Scientist: The target is ATP synthase subunit delta from Escherichia coli: MSEFITVARPYAKAAFDFAVEHQSVERWQDMLAFAAEVTKNEQMAELLSGALAPETLAESFIAVCGEQLDENGQNLIRVMAENGRLNALPDVLEQFIHLRAVSEATAEVDVISAAALSEQQLAKISAAMEKRLSRKVKLNCKIDKSVMAGVIIRAGDMVIDGSVRGRLERLADVLQS

The starting minibinder is: SESPSARRIRLIMMKNIRKLFKKLLAKIIALKAAGAGGEPKDRKELDAAEEQLQVLQKLYRKVAAV

A model of the two together, with the target as the first chain:
């Protein structure tokens, strides 16, 4: 629909990364959804297409949103207004929802090893975990020399201890599930 | 006609604008009482508040008329 998805991507990515870091993804989605609906209001759309200075436009938009935007949401509005991009808010929301969906469909998997793993080793672990979990995975590699050799794989409550001490006994059992 | 979700947004916008009207009017009155036309800083602040009040008044009338 909108040819402005490319323009919206940086804003959506910044908001999403901030939201993940601050454990506020739900709040940010609610703020973006409200702001996007405000841009669709016909009377507001007229204002957005007018000749107001960016600062006046931003503060008027923020005023209209009231408590629906926290300080961080208000700062996004100010940055977007300065760049003349407030009309991209519906596309920012769409991209934010997309990033959220990808993130939630992606299982976080911690891979703990004594030494850095090769790209081939990581690809094998990723493929095995994707097959086991029926989802895409994101591997978070961590070095812990107390493992000695092999790997420990942690995905939520699931732990697969493939270290030297437990690898042979446990790996076959876990992969049979 | 207006969907229920669009109406909810419009009503929230109207409520928020009304809340800011009170704050802006009080600010404008205080700035005028302090002689805001005599100093560049105070004059800029008064002009900005009056401009925002005008913008929001126009928007409110249009939003309320839906």
């Amino acid at each position: 629909m909108s040819e402005f998805i490319t323009v919206a991507r940086p804003y959506a990515k910044a908001a999403f990364d901030f939201a993940v870091e601050h454990q506020s993804v739900e709040r940010w989605q609610d703020m973006l959804a409200f702001a996007a609906e405000v841009t669709k209001n016909e009377q507001m759309a007229e204002l957005l297409s007018g000749a107001l200075a960016p600062e006046t436009l931003a503060e008027s938009f923020i005023a209209v949103c009231g408590e629906q935007l926290d300080e961080n949401g208000q700062n996004l509005i100010r940055v977007m207004a300065e760049n003349g991009r407030l009309n991209a808010l519906p596309d920012v929301l769409e991209q934010f929802i997309h990033l959220r969906a990808v993130s939630e469909a992606t299982a976080e998997v911690d891979v703990i090893s004594a030494a850095a793993l090769s790209e081939q080793q990581l690809a094998k672990i990723s493929a095995a975990m994707e097959k086991r979990l029926s989802r895409k995975v994101k591997l978070n590699c961590k070095i812990d020399k107390s493992v000695m050799a092999g790997v420990i794989i942690r995905a939520g409550d699931m732990v697969i201890d493939g270290s030297v001490r437990g690898r042979l006994e446990r790996l076959a059992d876990v992969l049979q599930s | 006609s207006e969907s229920p979700s669009a109406r909810r947004i419009r009503l929230i916008m109207m409520k928020n604008i009304r809340k800011l009207f009170k704050k802006l009017l009080a600010k404008i009155i205080a700035l005028k009482a302090a002689g805001a036309g005599g100093e560049p800083k105070d004059r800029k602040e008064l002009d900005a508040a009056e401009e925002q009040l005008q913008v929001l008044q126009k928007l409110y009338r249009k939003v309320a008329a839906v």

All structures and binding effects here are computed predictions rather than measurements.

How does the mutant with M13W and E51N in the binder fare?

Colleague: It is far inferior by the score, so the starting design remains the parent sequence. Met13, in helix 1, nestles against target Val38, Asn41 and Val64, while Glu51, in helix 2, rests on target Thr56. The mutant has no reliably predicted binding position. Tryptophan may be too bulky here, but neither replacement is tested alone.

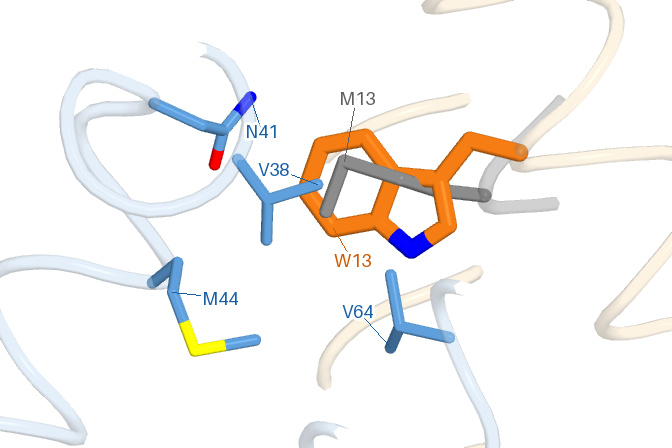
M13W beside target Val38, Asn41, Met44 and Val64, with the old side chain gray, the new one orange and target residues blue. Throughout, dashed lines are the polar contacts of just the one model drawn; the discussion ignores those that don't recur across predictions.

Scientist: What about E51Q with K62S?

Colleague: This mutant is far less likely to bind, by the model, and is dropped. Lys62, in helix 2, lies against target Gln43 and forms a salt bridge with target Glu46. Short, uncharged serine probably supplies neither contact, but the mutant cannot be placed with confidence, and E51Q may share the blame.

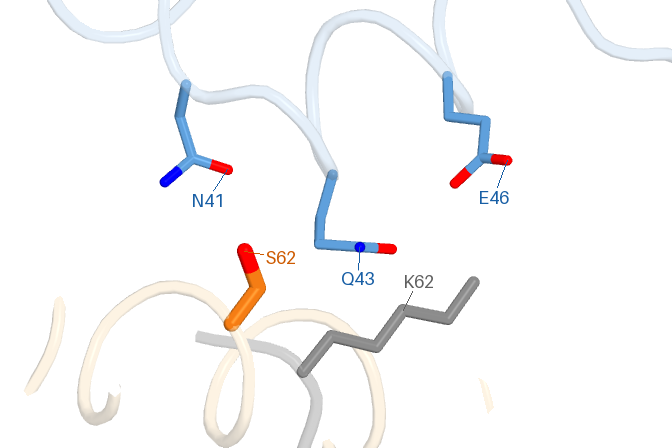
K62S near target Asn41, Gln43 and Glu46.

Scientist: And K19R with E51T?

Colleague: The score is about level, so the parent sequence stays. Arginine preserves the positive charge at 19, in helix 1, and the salt bridge to target Glu67. Thr51 only grazes target Thr56, while binder Gln52 gains packing against target Glu59 and a hydrogen bond to target Ser60, perhaps compensating.

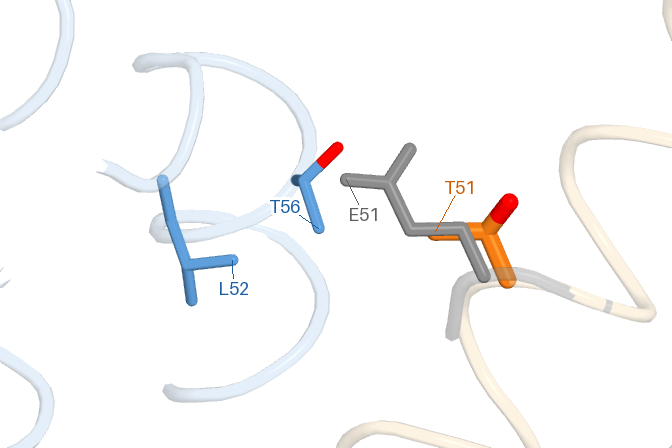
E51T beside target Leu52 and Thr56.

Scientist: What do K23E and Q52L do?

Colleague: The mutant is superior by the score and becomes the parent sequence. In helix 2, Gln52 hydrogen bonds to the backbone of target Glu59, whereas leucine settles against target Glu59 and Ser60. Position 23, in helix 1, makes no lasting contact either way. Nonpolar packing at 52 is the likelier explanation, though the charge reversal could contribute.

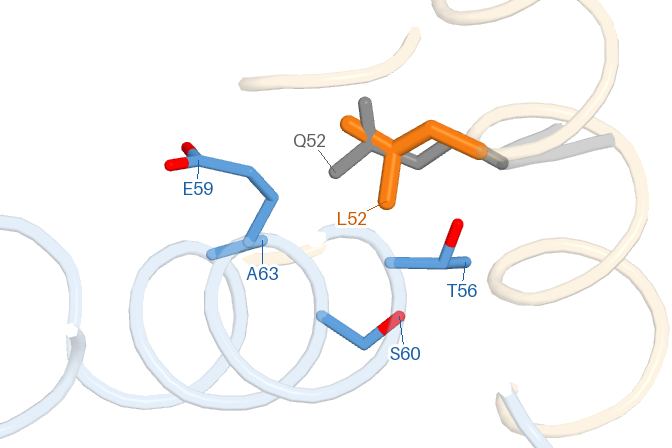
Q52L with target Thr56, Glu59, Ser60 and Ala63.

Scientist: How about E45K and V63L?

Colleague: Binding is more likely, by the model, and both helix 2 replacements carry forward. Position 45 has no steady hold on the target. Leu63 leans on target Gln43 as valine does, and its longer side chain may fit more snugly. Binder Met13 also picks up target Val38, a contact seen in the starting design too.

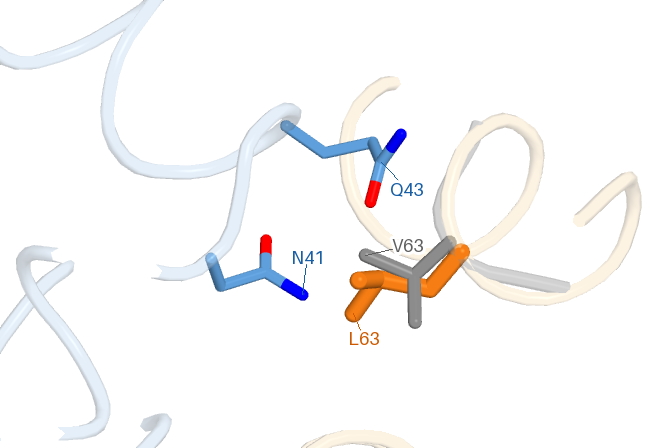
V63L near target Asn41 and Gln43.

Scientist: What happens with S5R, L25K and K62Q together?

Colleague: This mutant is slightly superior by the score and takes over as the parent sequence. Unlike serine, Arg5 reaches from helix 1 to form a salt bridge with target Glu37. Position 25, in the same helix, stays out of the interface. Gln62 loses the bridge to target Glu46 but still lies against target Gln43. The new bridge may offset the lost one.

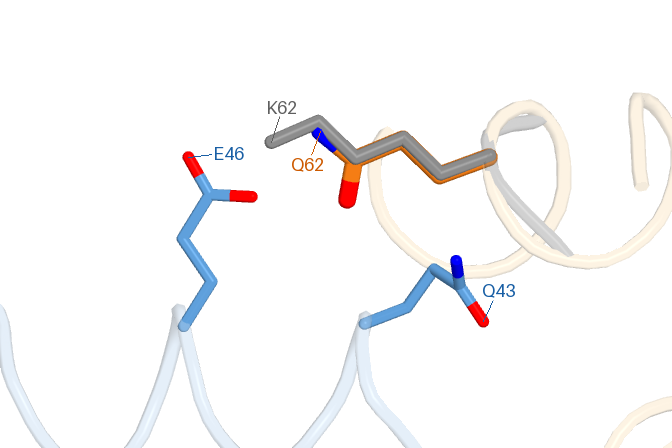
K62Q beside target Gln43 and Glu46.

Scientist: And L20K with K45E?

Colleague: By the model, it is slightly more likely to bind, and both replacements are kept. Lys20, in helix 1, covers target Ala63 as leucine does, presumably with its hydrocarbon stem, and binder Asn16 adds packing against target Cys65. Position 45 returns to glutamate, still without a partner, which suggests that V63L mattered more in the earlier pair.

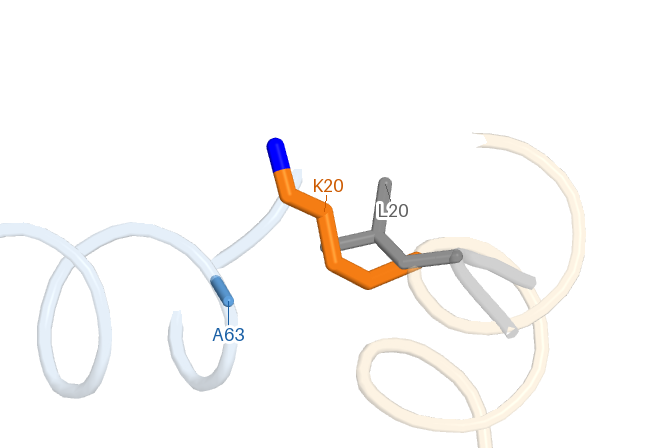
L20K next to target Ala63.

Scientist: What comes of N16Y and L63H?

Colleague: The mutant is far inferior by the score and is set aside. Asn16, in helix 1, hydrogen bonds to target Gln68 and to the backbone of target Val64 and Cys65. Tyrosine spreads across target Val64 through Gln68 and keeps the Gln68 bond, but loses the backbone bonds. His63 stays on target Gln43 and adds a hydrogen bond to target Asn41. Extra contact apparently cannot replace a small amide bonding to the end of a target helix, although histidine may also cost something.

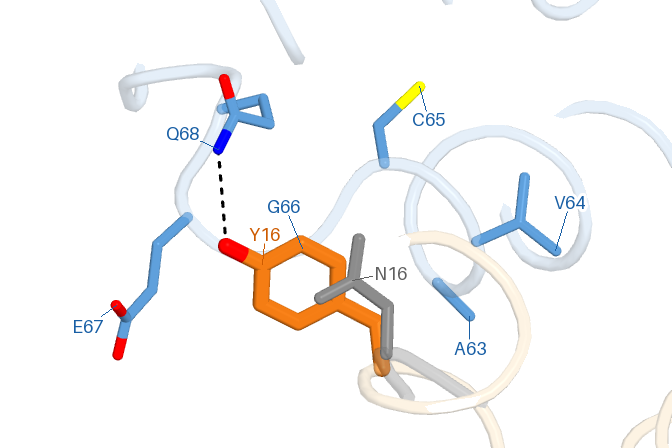
N16Y along the target stretch from Ala63 to Gln68.

Scientist: How do I9V and V66A compare?

Colleague: The mutant is about as likely to bind, by the model, and is not adopted. Valine at 9, in helix 1, meets target Phe34 and Glu37 just as isoleucine does, so a smaller branched hydrophobe seems sufficient. At the binder's tail, residue 66 only brushes target Gln43 in either form.

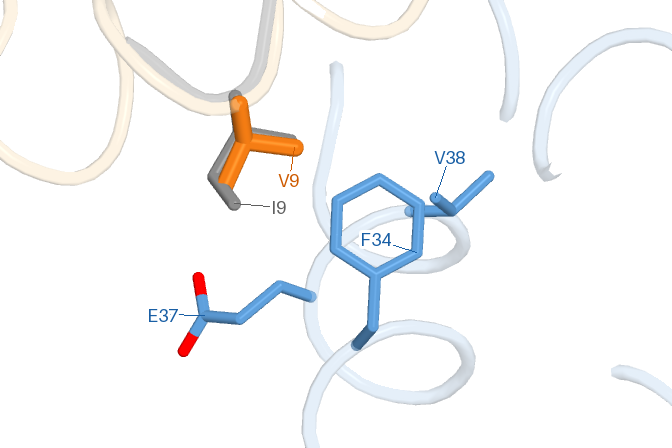
I9V with target Phe34, Glu37 and Val38.

Scientist: What about L56F and V66Y?

Colleague: By the score it is inferior, so the parent sequence stands. Phe56, in helix 2, keeps leucine's contacts with target Ser60 and Ala63, and Tyr66 merely skims target Glu42 and Gln43. However, binder Glu51, Leu52 and Val55 lose their packing against target Thr56, Ser60 and Leu47, respectively. The larger ring at 56 may be propping the helix away.

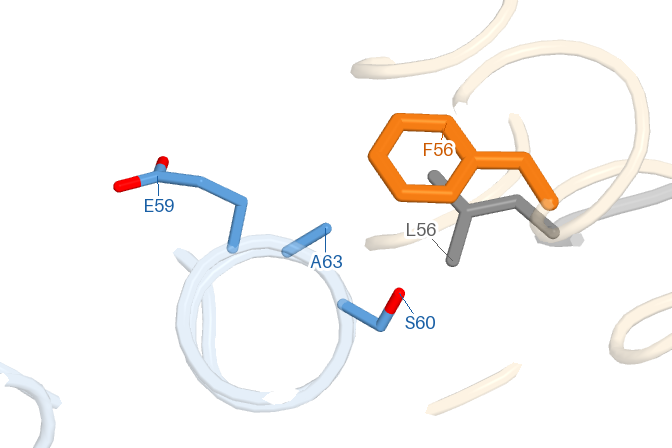
L56F beside target Glu59, Ser60 and Ala63.

Scientist: And G38R, E45K and E50K?

Colleague: The score is essentially unchanged, and none is kept. Position 38 sits in the binder's loop, and 45 and 50 in helix 2, all without stable target contacts before or after. Binder Asn16 loses its packing against target Cys65. Added positive charge at these sites appears to offer little.

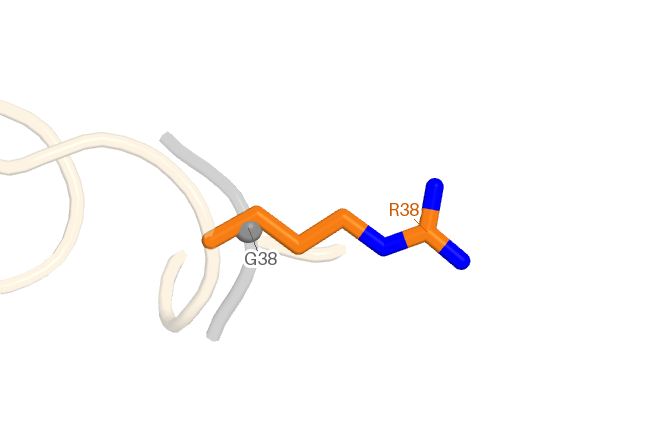
G38R, with no target residue close enough to be drawn.

Scientist: What is the result of I12M with K25H?

Colleague: Binding is about equally likely, by the model, leaving the parent sequence in place. Met12, in helix 1, retains isoleucine's contact with target Phe34 and also reaches target Gln68, while binder Leu59 gains target Met44. His25, like lysine, stays off the target. Covering Phe34 may be all that position 12 needs to do.

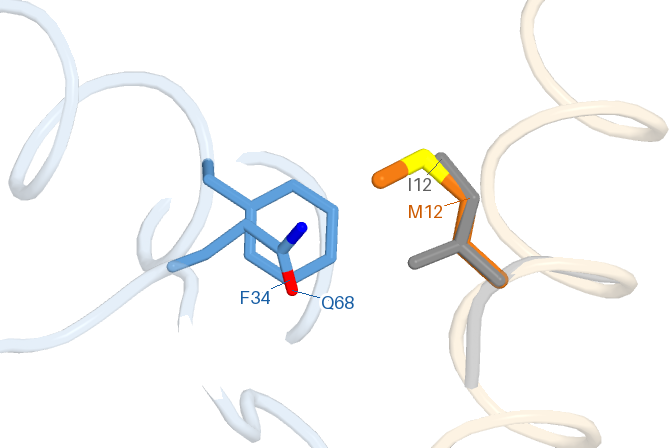
I12M near target Phe34 and Gln68.

Scientist: How does N16L with L63Q do?

Colleague: It is inferior by the score and is discarded. Leu16 is close to asparagine in size and still fits against target Val64, Cys65 and Gly66, but its side chain cannot hydrogen bond. Gln63 trades packing for hydrogen bonds to target Asn41 and Gln43. The lost bonds at 16 are a plausible cause, though a polar residue at 63 could also hurt.

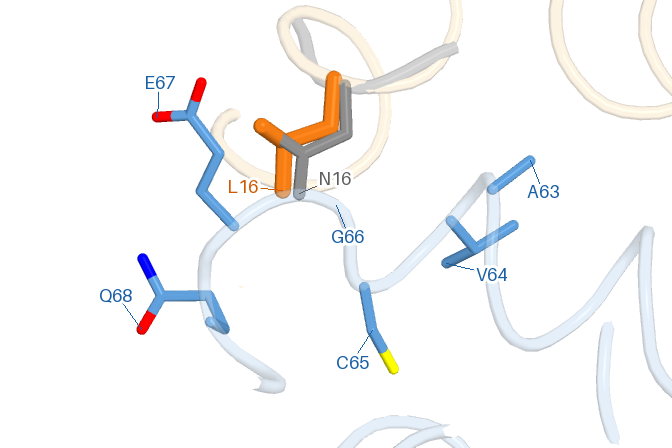
N16L beside target residues Ala63 through Gln68.

Scientist: And I9K with N16I?

Colleague: That mutant is far less likely to bind, by the model, and neither replacement carries forward. Lys9 touches target Glu37 without a salt bridge and gives up target Phe34. Ile16 lies against target Phe34, Val64 and Cys65 with no hydrogen bonds. Binder Met13 also loses target Val38, and binder Leu56 loses target Ser60. Disturbing a hydrophobic contact and a polar anchor together may loosen both helices.

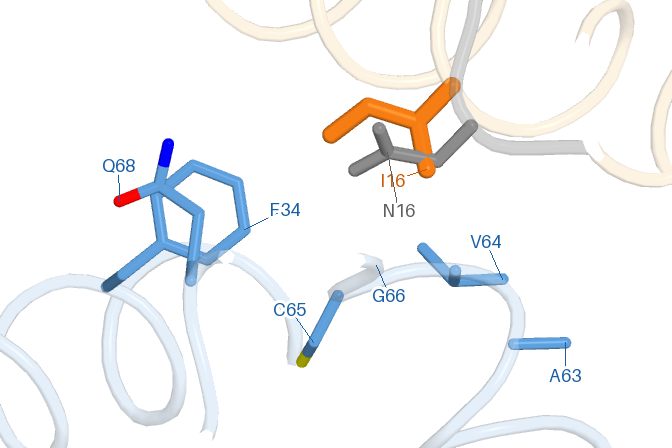
N16I among target Phe34, Val64, Cys65, Gly66 and Gln68.

Scientist: Which design is best overall?

Colleague: The parent sequence carrying S5R, L20K, K23E, L25K, Q52L, K62Q and V63L is far superior to the start by the score, with a confidently predicted interface. Its sequence is: SESPRARRIRLIMMKNIRKKFKELKAKIIALKAAGAGGEPKDRKELDAAEELLQVLQKLYRQLAAV

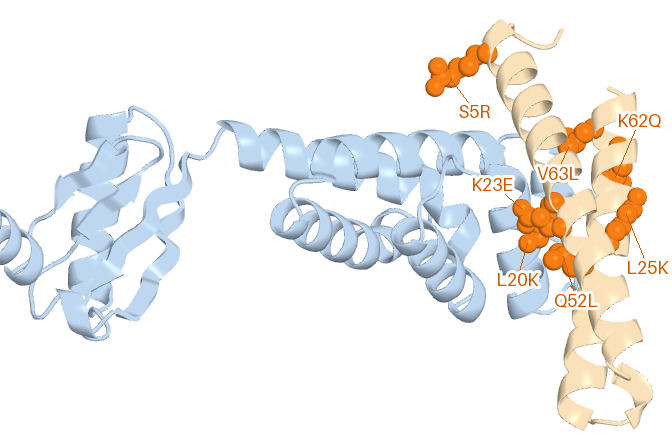
The final complex, with the target pale blue, the binder pale orange and side chains that differ from the start as orange spheres.

Scientist: What does this target want from a binder?

Colleague: In helix 1, the predictions favor asparagine at 16, bonded to the backbone of target Val64 and Cys65. Around it, they favor moderately sized hydrophobes at 9, 12, 13 and 17, covering target Phe34, Val38 and Val64. Positive residues at 5 and 19 pair with target Glu37 and Glu67, and lysine suits 20.

In helix 2, they favor aliphatic side chains: leucines at 52 and 56 against target Glu59, Ser60 and Ala63, valine at 55 against target Leu47 and Leu52, and leucines at 59 and 63 against target Gln43. Position 62 seems to need reach more than charge.

They disfavor mutants that replace Asn16, put large rings at 13 or 56, add charge at 9, shorten 62 to serine or make 63 polar, although each of those replacements comes paired with another.